The target is a ferritin-like diiron domain-containing protein from an unclassified Caudoviricetes phage, and the chain shown may be a single domain of it. Its site is a mostly helical surface that mixes charged and nonpolar side chains.

Target sequence: MTIIREYVDRIAEEIQDAKHYAEQYVEYKARGNINWANRYKEMAGDELKHATYLHDMASQQIEELGKVFQPTEEMREKWERSHKEYVEKAAWVRVMMGM

The binder is a nanobody, numbered sequentially along its chain, and starts as: QVQLQESGGGLVQAGGSLRLSCAAAGRTFGIYEMGWFRQAPGKEREFVGTMFLSAGSTYYADSVKGRFIISRDNAKNTVYLQMNSLKPEDTAVYYCAAYQIDGSSMDYSDYWGQGTQVTVSS

All structures and outcomes here are computed, with each predicted complex judged at its interface. Each mutant is made from the best design so far, called the reference, and compared with it.

The first mutant combines Y32K in CDR1 with I101F in CDR3, where the original residues rest against target T52 and Y53, respectively. Predicted affinity decreases. No reliable binding pose emerges, so neither the new charge nor the added bulk can be singled out.

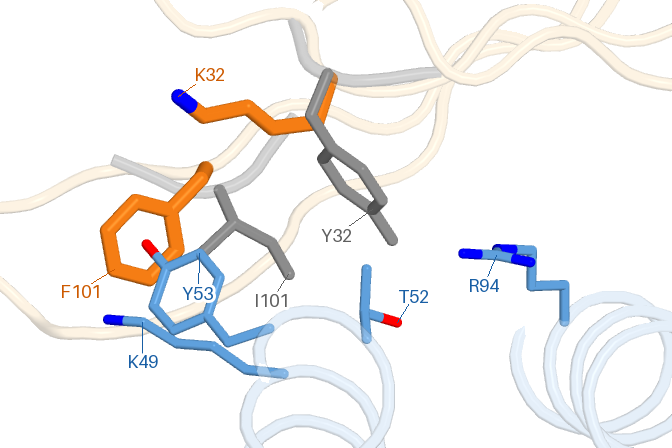
Y32K and I101F overlaid on the reference pose near target K49, T52, Y53 and R94, with old side chains gray, new ones orange and target residues blue. Throughout, dashed lines are the polar contacts of just the one model drawn; the text goes by what most predictions agree on, which may be fewer bonds.

Y59R and Y108K replace a CDR2 tyrosine lying on target K84 and V87 and a CDR3 tyrosine lying on target K49. This mutant is a poorer predicted binder, with an uncertain placement. Both changes put positive charge near a target lysine, so repulsion may compound the loss of the rings.

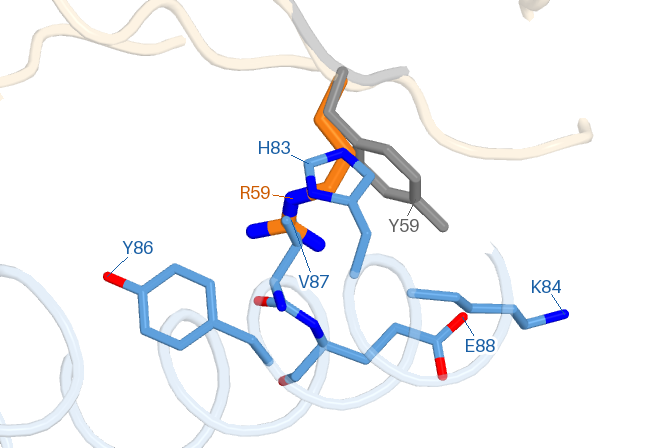
Y59R overlaid on the reference pose, with target H83, K84, Y86, V87 and E88.

E33V, in CDR1, replaces a glutamate that forms a salt bridge with target R94. Predicted affinity decreases, and the complex is no longer modelled with confidence. Valine cannot pair with arginine's charge, which suggests that the starting interface depends on this bridge.

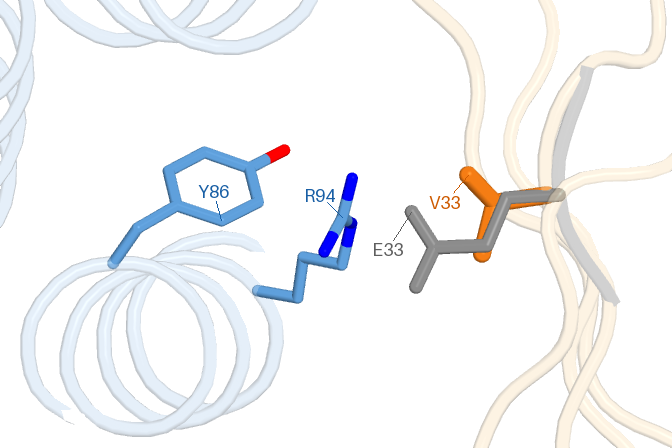
E33V overlaid on the reference pose, with target Y86 and R94.

Y59L exchanges the ring on target K84 and V87 for leucine, while S104Y enlarges a CDR3 residue with no steady target contact. The result is a poorer predicted binder without a dependable pose. Leucine stays nonpolar but may cover less surface than tyrosine; the added CDR3 ring could also be responsible.

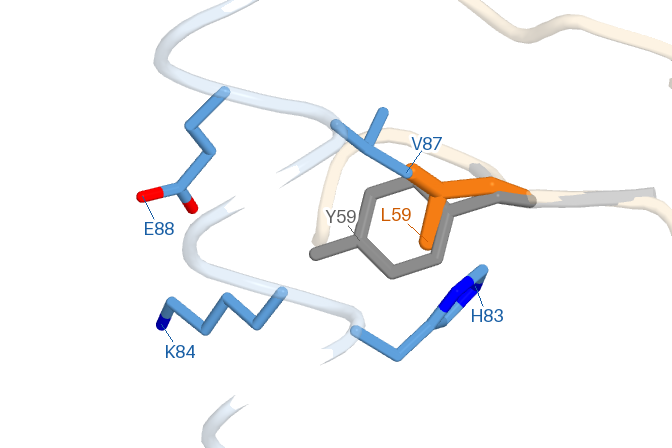
Y59L overlaid on the reference pose, with target H83, K84, V87 and E88.

E33L alters the partner of target R94, and D102G removes a CDR3 side chain that only grazes target Y53. Predicted affinity decreases, with no trustworthy pose. Leucine, like valine, cannot make the salt bridge, and glycine may also loosen the loop.

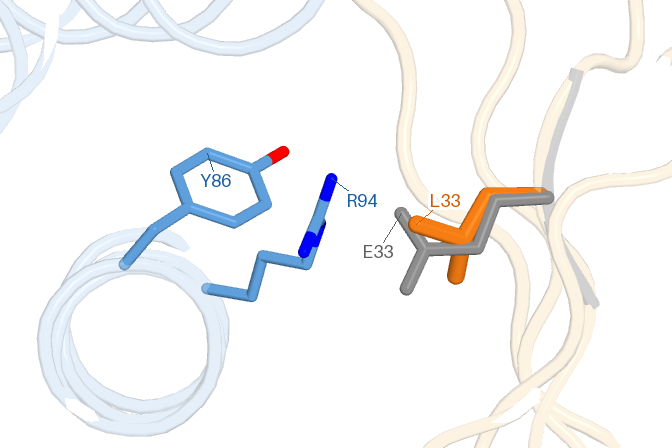
E33L overlaid on the reference pose, with target Y86 and R94.

E33Q and D110Y change two acids near target R94: the bridging glutamate and a CDR3 aspartate that just brushes it. This is a poorer predicted binder whose pose is unresolved. Glutamine keeps glutamate's shape without its charge, which fits a need for the bridge, although the new tyrosine clouds that reading.

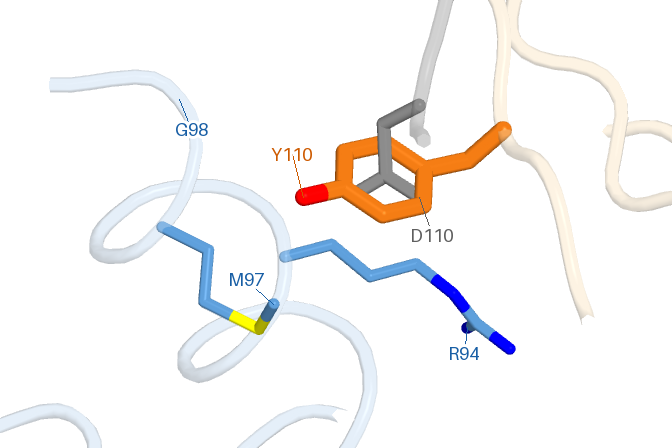
D110Y with target R94, M97 and G98.

I101Y puts a ring in place of the isoleucine on target Y53, and D110L replaces the aspartate at the fringe of target R94. Predicted affinity decreases, and no convincing complex forms. Both mutants with a ring at binder position 101 hint at limited room, but each carries a second change.

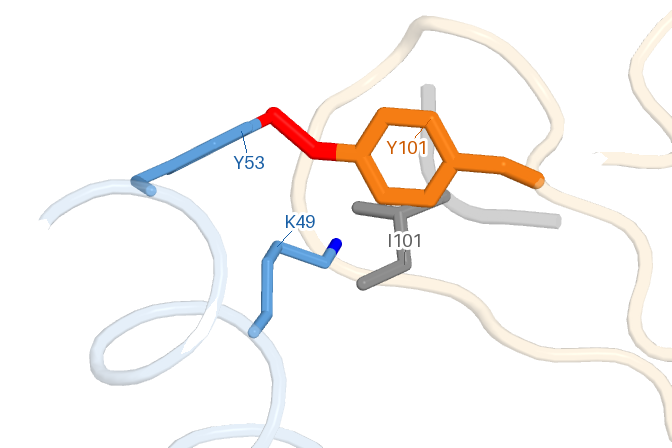
I101Y with target K49 and Y53.

Y59R is next paired with Y99D, replacing the tyrosine on target K84 and V87 and a CDR3 tyrosine on target R94. The pair gives a poorer predicted binder with no settled pose. Aspartate could in principle attract R94, but any such benefit apparently fails to offset the loss of two packing rings.

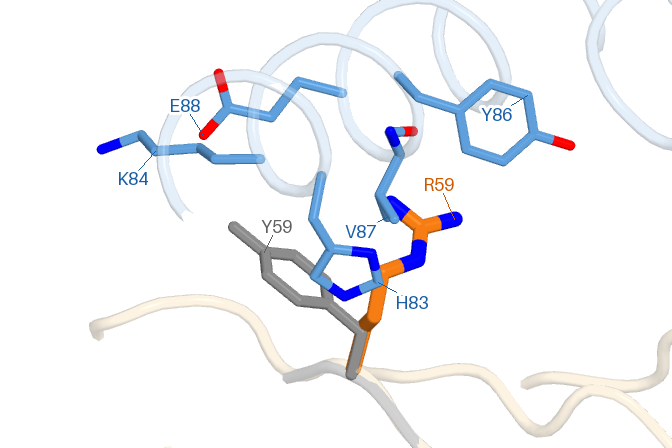
Y59R, from the mutant with Y99D, overlaid on the reference pose near target H83, K84, Y86, V87 and E88.

E33Y and Y59D change the residue bridging to target R94 and the one covering target K84 and V87. Predicted affinity decreases, leaving the pose in doubt. The bridging charge is gone, and a short acid is probably an unsuitable cover for valine.

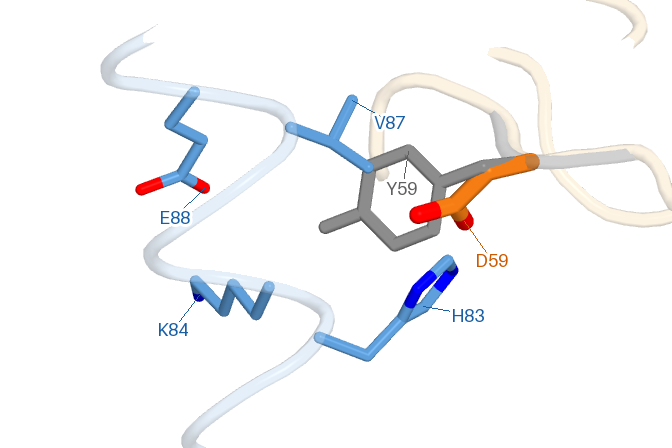
Y59D overlaid on the reference pose, with target H83, K84, V87 and E88.

A55L enlarges a CDR2 alanine that has no consistent target contact, and I101V shortens the residue on target Y53. This mutant is a better predicted binder and becomes the reference. Binder L55 now packs against target S59 and E63, while V101 still meets Y53. Leucine's reach plausibly extends the interface, since even polar residues offer carbon surface for packing, but the two changes are not separated here.

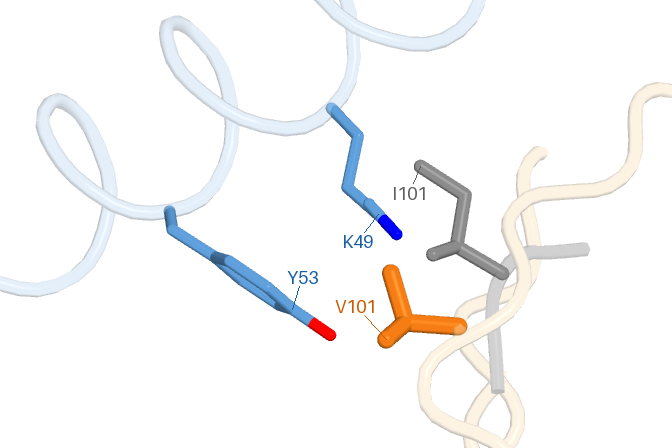
I101V with target K49 and Y53.

Y99N and D110N place asparagines where the tyrosine leans on target R94 and the aspartate skims it. Predicted affinity increases, and both changes are carried forward. Binder N99 makes only glancing contact with target Y86 and R94, whereas N110 packs against R94 and hydrogen-bonds to it. Elsewhere, binder Y32 gains a hydrogen bond to the backbone of target D56, and binder Y108 loses one to R94. The smaller residue at 99 may let the loop settle differently around the arginine, though the credit belongs to the pair.

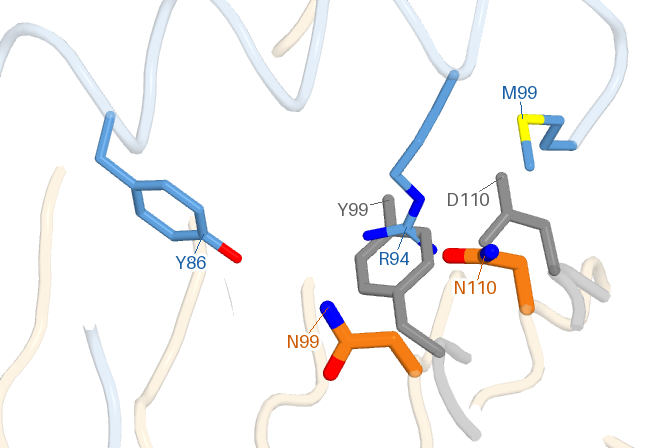
D110N and Y99N with target Y86, R94 and M99.

A97N and D107W enlarge two CDR3 residues that lightly touch target R94 and Y53, respectively. Predicted affinity decreases sharply, and no credible pose remains. The slight original contacts do not explain so large a loss; crowding or a distorted loop is possible.

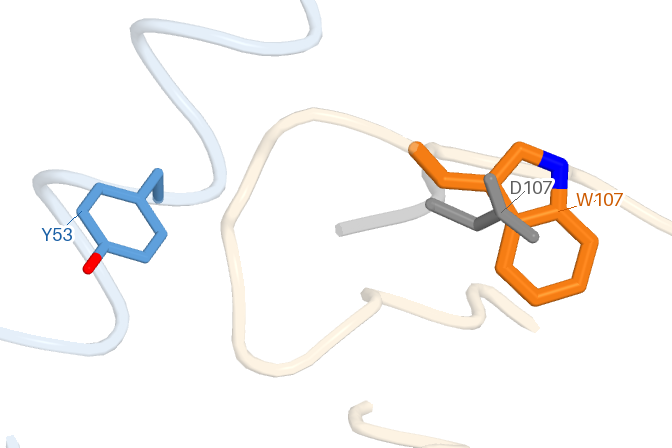
D107W with target Y53.

F52Y adds a hydroxyl to the CDR2 ring lying against target H55, H83 and V87, and V101I lengthens the valine on target Y53. Together they make a poorer predicted binder. Binder Y52 keeps those neighbors and adds target Y86, and I101 touches target T52, Y53 and D56, but binder N110 stops packing on R94. The hydroxyl may be costly to bury or may shift the binder, offsetting the added contacts.

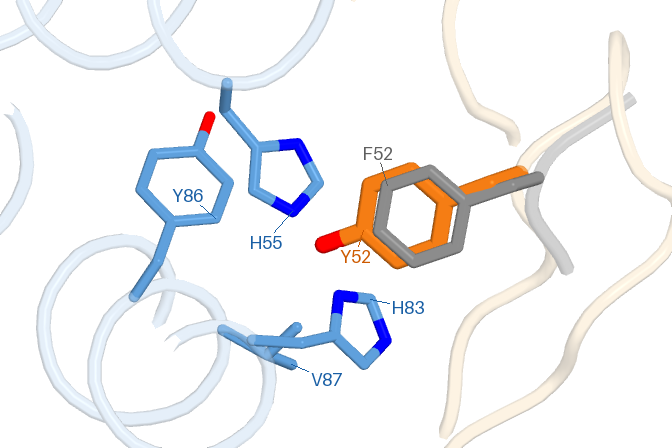
F52Y with target H55, H83, Y86 and V87.

V101I is then made alone, again at the contact with target Y53. Predicted affinity increases greatly, and this mutant becomes the reference. Isoleucine reaches target D56 as well as Y53, and the backbone of binder D107 gains a hydrogen bond to Y53. The extra carbon probably fills space and seats CDR3 more closely. The comparison also pins the preceding loss on F52Y and, since isoleucine is the original residue, suggests that A55L drove the earlier gain.

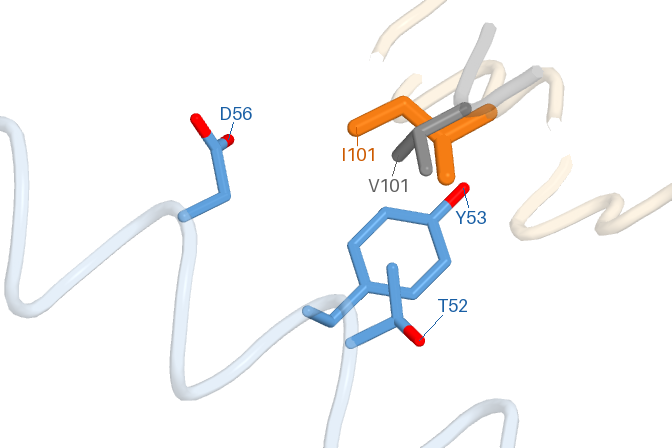
V101I with target T52, Y53 and D56.

Y59Q replaces the tyrosine that covers target K84 and V87 and now also hydrogen-bonds to target E88; A98Q enlarges a CDR3 alanine whose backbone hydrogen-bonds to target R94. The mutant is a much poorer predicted binder and cannot be placed reliably. Glutamine lacks the ring's flat face at 59 and may crowd the backbone contact at 98.

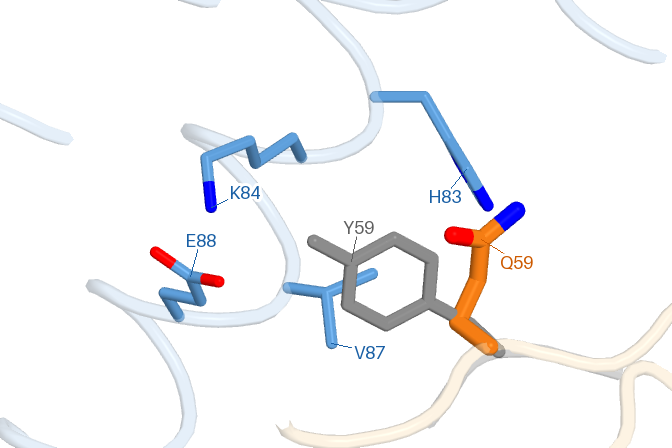
Y59Q overlaid on the reference pose, with target H83, K84, V87 and E88.

I101R substitutes arginine for the isoleucine against target Y53 and D56. Predicted affinity decreases steeply, with no well-defined pose. Although D56 offers an opposite charge, this position seems to need compact nonpolar packing, which a long, charged side chain cannot supply.

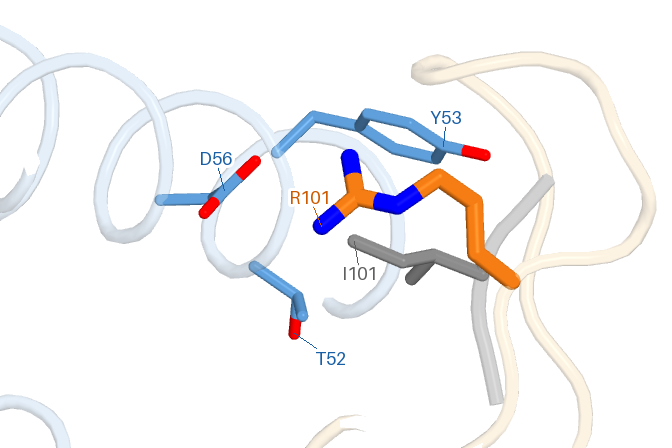
I101R overlaid on the reference pose, with target T52, Y53 and D56.

The best design overall is the mutant made with V101I alone. It differs from the start by A55L, Y99N and D110N, has a confidently modelled interface, and is a far better predicted binder.

Final sequence: QVQLQESGGGLVQAGGSLRLSCAAAGRTFGIYEMGWFRQAPGKEREFVGTMFLSLGSTYYADSVKGRFIISRDNAKNTVYLQMNSLKPEDTAVYYCAANQIDGSSMDYSNYWGQGTQVTVSS

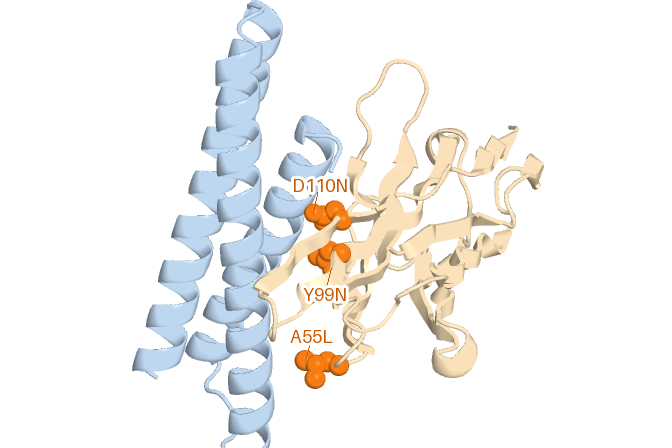
The final complex, with the target pale blue, the binder pale orange and side chains that differ from the start as orange spheres.

Against this target, the predictions favor close packing along the helices and hydrogen bonds around R94. The clearest preferences are binder isoleucine 101 on target Y53 and D56, and binder phenylalanine 52 on target H55, H83 and V87. Leucine at binder 55 appears to add useful contact with target S59 and E63. Asparagines at binder 99 and 110 are favored as a pair, with N110 and the backbones of binder A98 and Y111 hydrogen-bonding to R94.

Binder tyrosines also carry the interface: Y32 at target T52, H55 and D56, Y59 at K84, V87 and E88, and Y108 at L48, K49 and T52. Every mutant lacking one is a poorer predicted binder, although always with a second change. The nanobody's framework residues F37, R45, F47 and W112 together cover target V87, A91, R94, V95 and M99. Binder E33 matters in the starting design and is prudent to keep, though its salt bridge is not among the final contacts.

The predictions argue against a hydroxyl on the ring at binder 52 and against valine or arginine at 101. With less certainty, they disfavor rings at 101 and enlarging the residues at binder 97, 98 and 107.